The binder covers a patch of loops on the SbsA Ig-like domain-containing protein from Alteromonadales, where hydrophobic side chains and accessible backbone lie beside a few charged groups. All structures and effects described here are computed, and none comes from a binding experiment.

Target sequence: MKSVKTLAIISALFVSTVVSANPLTLKDINPVVISSSPLAGTPTVDPSTNEITVTFSSNMMTNKMWSVVKLNNGNFPQITGDVYFKEDSRTFVIPVKLKADTVYAFSINSKNKKGFKGVNGKSVQPYIISFKTAGKA

The binder is a nanobody, with this starting sequence: EVQLVESGGGVVQPGGSLRLSCAASGFPFKFFRMSWVRQAPGKGPEWVSSISGRDGSTLYADSVKGRFTISRDNSKNTLYLQMNSLRPEDTALYYCAKESFFDGGVDYSSQGTLVTVSS

Predicted structure:
Amino acid sequence: MKSVKTLAIISALFVSTVVSANPLTLKDINPVVISSSPLAGTPTVDPSTNEITVTFSSNMMTNKMWSVVKLNNGNFPQITGDVYFKEDSRTFVIPVKLKADTVYAFSINSKNKKGFKGVNGKSVQPYIISFKTAGKA
Amino acid sequence: EVQLVESGGGVVQPGGSLRLSCAASGFPFKFFRMSWVRQAPGKGPEWVSSISGRDGSTLYADSVKGRFTISRDNSKNTLYLQMNSLRPEDTALYYCAKESFFDGGVDYSSQGTLVTVSS
């Protein structure tokens, strides 16, 4: 009986062609927040701080392409001017006036609000920025 | 209370000019992006132009580039739109808007002033 010869040779060719595709780079995935100032989670931020910055992992779309989202469980800072991206196209600036001894929290994008997008068209993964300002001296 | 009060609309012939003004109060005008929006009869709103509060940089819809000029006077809290070489298709209700911090949409808008371009 010669049934063994019909097995398997064709299956290996499909796997090889998929593996030869170009590898992913960071330009191919969703951008993420890589840092903020104040650093998220900081418990003693100087209340005289006059801007919040958010830095992303890749170049961003900058023309009306953001979503800053209020959270129910934190204060939102007083906004004192236009938000903007710096010339690096990676750092978003929020001019603010902060109160002392105050917990602030807000989100960069959310499940339903995805205005922060990289130049690859992919939305930033949602990220919560929260911090507390120091008391008055 | 935020208030935006526009003026300067009217009837002009094709090729004519108008200058719209928008007086702003109730917010720190010089720090915020402002825009002009228009709505032609039977159509939805169309963004026309924006001007930054931070550096005065301007953006225009393709339909108005080279004909319209947005400007602002921060000492008078006033936004302007100079409209030159007007065409019948520029006929619309024009209103000024304070852009939203949250997503760049409209926070507050004026009631609007009618611009009619007809011979």

Residues are numbered sequentially along each chain, not by an antibody scheme. At the start, binder F101 and F102 lie against target V68, F76 and their neighbours. Binder F31, R33, G53 and R54 form backbone hydrogen bonds with target D82, and binder E99 makes a salt bridge with target K64. Each round mutates the reference, meaning the best design so far.

## Round 1: F102K

What happens when the binder takes the mutation F102K?

Prediction: Computed binding goes down. F102 pairs its backbone with that of target V68 and rests against V68, K70 and F76, whereas the variant cannot be placed reliably. A positive charge probably suits neither the hydrophobic surface nor nearby target K70.

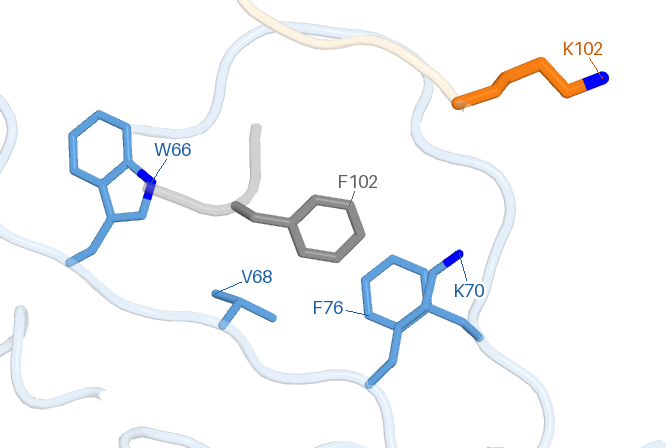
F102K is overlaid on the reference pose, with the old side chain gray, the new one orange, and target W66, V68, K70 and F76 blue. Only one of the repeated predictions is pictured each time, with dashes for its possible hydrogen bonds; the text counts only contacts that most of the models share.

## Round 2: G53E

How does the interface respond to G53E?

Prediction: The mutation is predicted to be deleterious. The backbone of G53 hydrogen-bonds to target D82, and with glutamate no dependable pose emerges. The added side chain may crowd this spot and repel the aspartate.

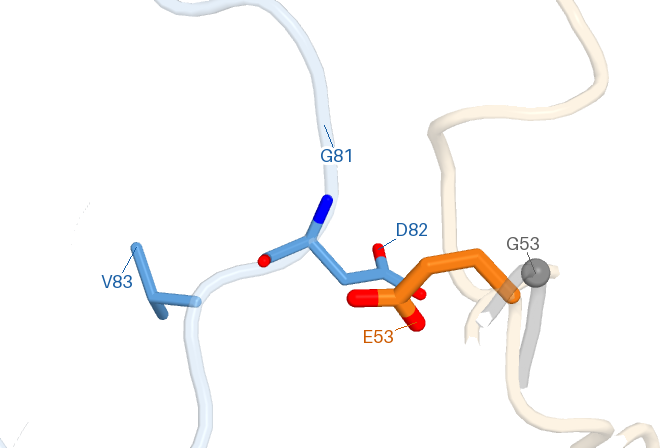
G53E is overlaid on the reference pose beside target G81, D82 and V83.

## Round 3: S100R

What does the longer, charged side chain of S100R do?

Prediction: It brings a predicted loss. S100 only grazes target W66, and the variant's placement is uncertain, so the contacts do not explain the result.

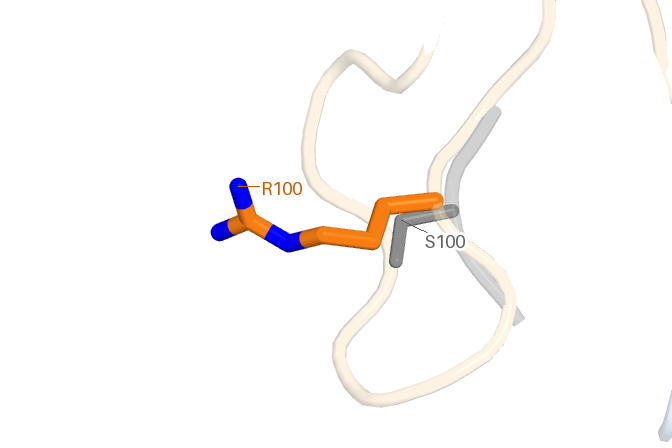
S100R is shown with no target residue close enough to draw.

## Round 4: G104I

How does a branched hydrophobic residue fare in G104I?

Prediction: The variant is less likely to bind, by the model. G104 brushes target K64 and W66, while isoleucine leaves the binding geometry unresolved. The binder loop may need glycine's small size or flexibility.

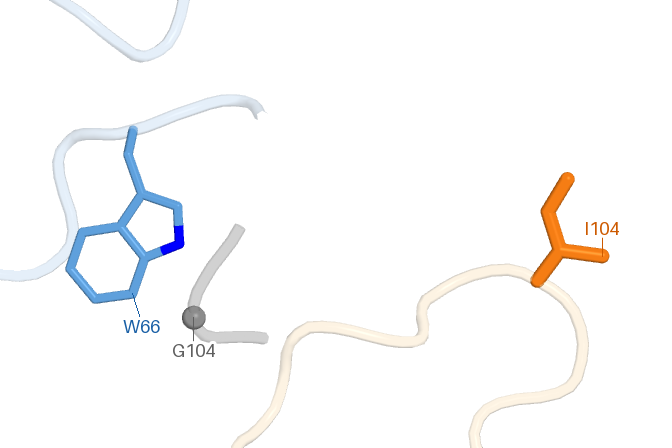
G104I is overlaid on the reference pose next to target W66.

## Round 5: G104N

What about a polar residue at the same site, G104N?

Prediction: Computed binding falls. Glycine's light touch on target K64 and W66 gives way to an uncertain pose, suggesting that hydrophobicity alone does not account for the isoleucine result.

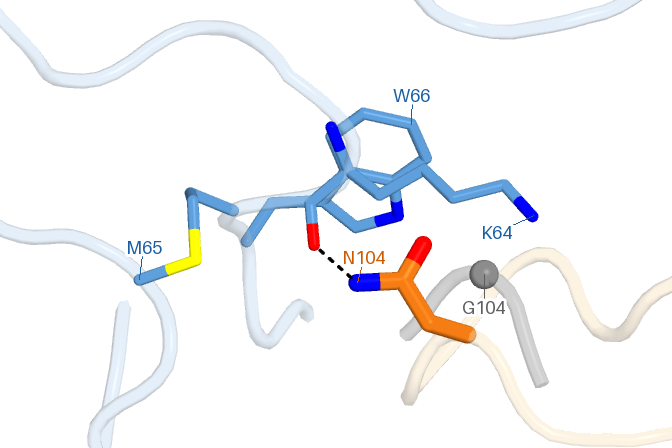
G104N appears with target K64, M65 and W66.

## Round 6: G104D

What follows when G104D brings a negative charge near target K64?

Prediction: This is a predicted loss, and the starting design remains the reference. Aspartate could in principle pair with the lysine that glycine skims, but no trustworthy pose supports such a bridge.

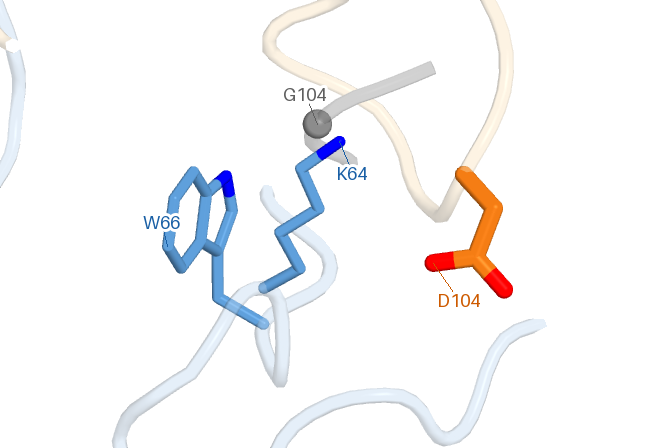
G104D is overlaid on the reference pose near target K64 and W66.

## Round 7: F101P

What is the effect of trading an aromatic ring for proline in F101P?

Prediction: Computed binding goes up, and F101P enters the reference. Proline keeps the backbone hydrogen bond to target W66 and the packing against I79 and V83, while giving up V68 and F76. Its restricted backbone may hold the loop in a suitable shape, outweighing the lost contacts.

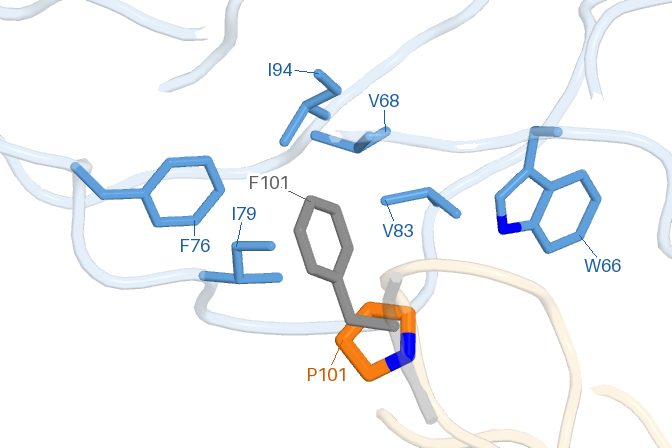
F101P is shown among target W66, V68, F76, I79, V83 and I94.

## Round 8: S100T

How does the extra methyl group of S100T play out?

Prediction: It is predicted to be deleterious. Serine's faint contact with target W66 is gone, and threonine makes no lasting contact of its own. Since arginine also loses here, the loop may prefer a small residue.

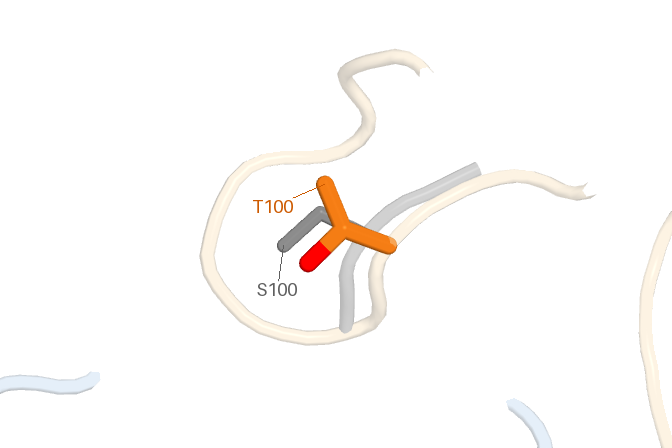
S100T is shown without target residues, as none is near enough.

## Round 9: P101Y and D103S

What happens when P101Y and D103S arrive together?

Prediction: Computed binding drops sharply. In the reference, P101 bonds to target W66 and nestles against I79 and V83, while D103 lightly meets K64 and W66. The double mutant has no reliable placement. Losing proline's rigidity may contribute, but the two effects cannot be separated.

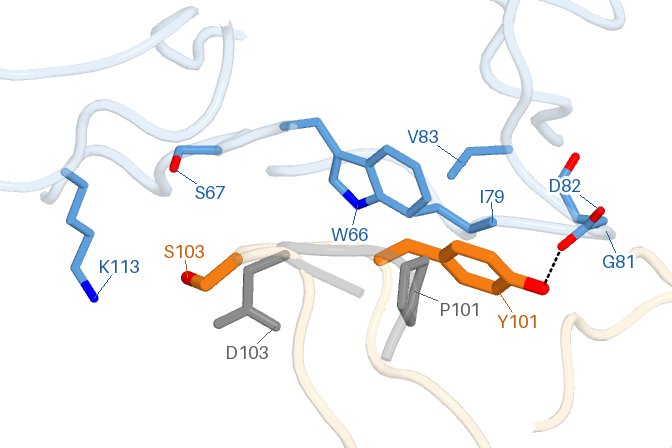
P101Y and D103S appear with target W66, S67, I79, G81, D82, V83 and K113.

## Round 10: F31H

What does a more polar ring do in F31H?

Prediction: The mutation is predicted to be about neutral, so the reference keeps F31. Both residues pair their backbone with that of target D82, an interaction that probably depends little on which ring is attached.

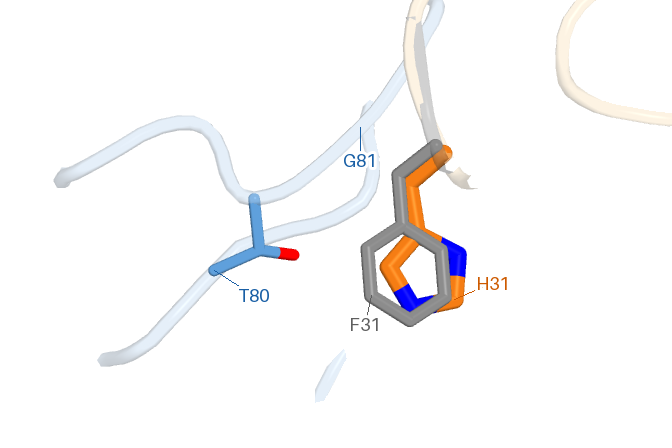
F31H is shown beside target T80 and G81.

## Round 11: G104P

How does the loop take a proline in G104P?

Prediction: The predicted loss is large. Where glycine skirts target K64 and W66, proline yields no convincing pose. With isoleucine, asparagine and aspartate also losing, the site plausibly needs a backbone shape or tight fit that glycine allows.

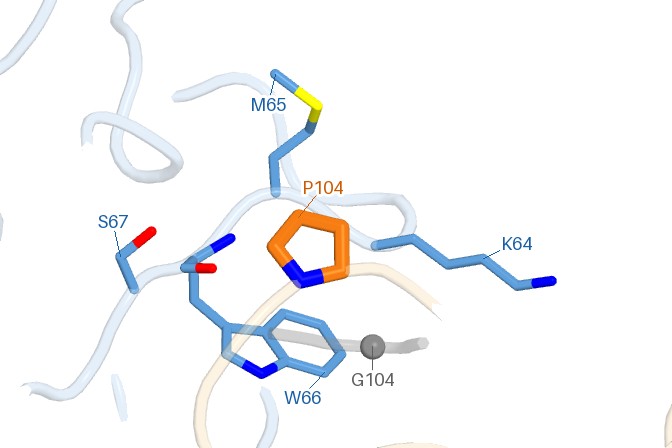
G104P appears with target K64, M65, W66 and S67.

## Round 12: F32R

What comes of exchanging a ring for a charge in F32R?

Prediction: By the model, the variant is far less likely to bind. F32 lies across target T80 and G81, but the arginine variant cannot be positioned with confidence. A flat ring probably covers this stretch better than a flexible, charged chain.

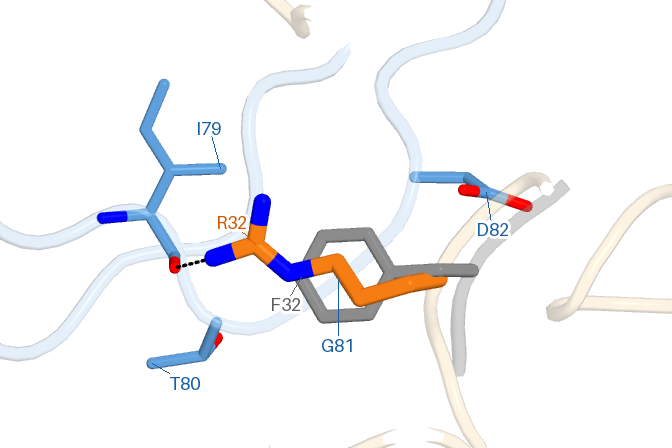
F32R is shown with target I79, T80, G81 and D82.

## Round 13: F32W

And what of a larger ring, F32W?

Prediction: This is a predicted gain, and F32W joins F101P in the reference. Tryptophan retains target T80 and G81 and also reaches I79, while binder S52 gains a hydrogen bond to target D82. The broader aromatic face likely fits this surface more fully.

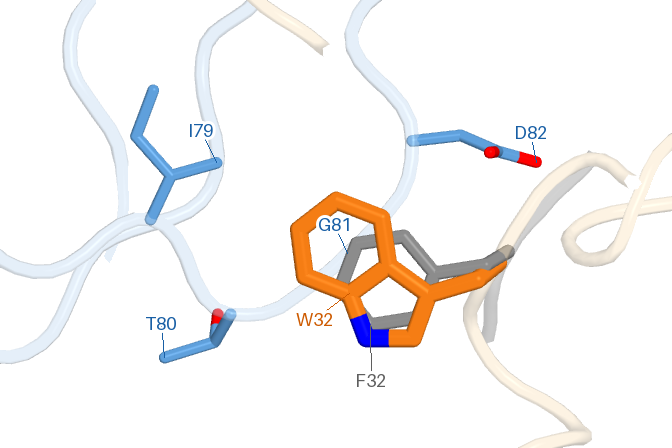
F32W is shown against target I79, T80, G81 and D82.

## Round 14: R33N

How does R33N fare beside target D82?

Prediction: Computed binding goes down. Asparagine preserves the backbone hydrogen bond to D82 and adds both another hydrogen bond and packing there. These contacts do not explain the loss, a reminder that extra interactions need not improve a design.

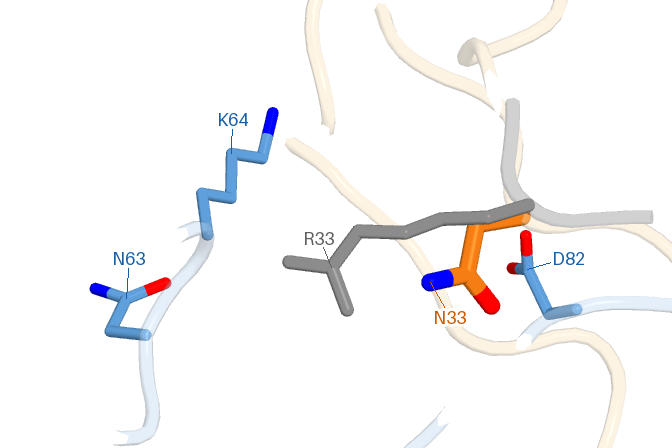
R33N appears with target N63, K64 and D82.

## Round 15: R33S and F102M

What results from combining R33S with F102M?

Prediction: The pair is predicted to be beneficial, and both are carried forward. S33 keeps the backbone bond to target D82 and adds another hydrogen bond to it. M102 preserves phenylalanine's backbone pairing with target V68 and its packing against V68, K70 and F76, and extends to V69. Elsewhere, binder S50 gains a hydrogen bond to target K64, while binder S52 and R54 lose theirs to D82. Flexible methionine may follow the hydrophobic surface more closely, but neither mutation can be credited alone.

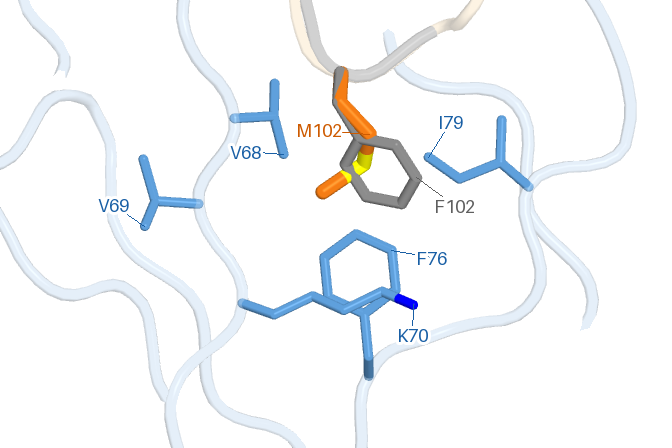
F102M is shown with target V68, V69, K70, F76 and I79.

## What the target wants

The best design overall carries F32W, R33S, F101P and F102M. Its predicted binding is far better than that of the start, and its interface is modelled with confidence.

Final sequence: EVQLVESGGGVVQPGGSLRLSCAASGFPFKFWSMSWVRQAPGKGPEWVSSISGRDGSTLYADSVKGRFTISRDNSKNTLYLQMNSLRPEDTALYYCAKESPMDGGVDYSSQGTLVTVSS

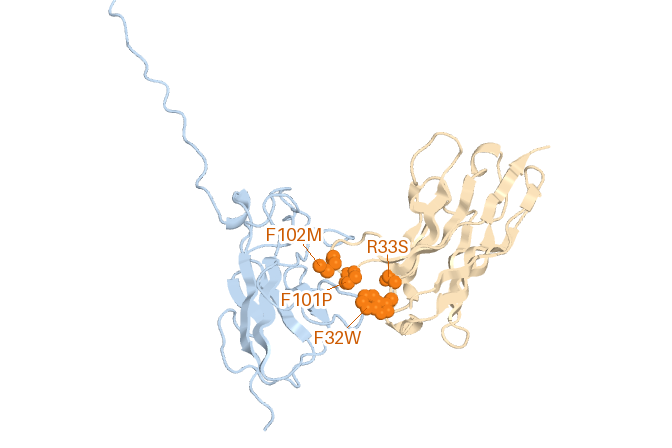
The whole final complex shows the target in pale blue and the binder in pale orange, with side chains that differ from the start as orange spheres.

The predictions favor a broad aromatic residue at binder position 32 over target I79, T80 and G81, proline at 101 against target I79 and V83, and a hydrophobic side chain at 102 along target V68 and F76. Methionine there is favored in combination with serine at 33.

Polar contacts complete the modelled interface. Binder positions 31, 33 and 53 hold target D82 through backbone hydrogen bonds, with phenylalanine or histidine tolerated at 31. Binder R54 leans on target D82 and Y84, and binder E99 and S50 engage target K64.

The predictions also favor keeping binder G53, S100 and G104. They argue against arginine at 32, asparagine at 33, lysine at 102 and the pairing of P101Y with D103S. Proline is strongly disfavored at 104, despite its predicted benefit at 101.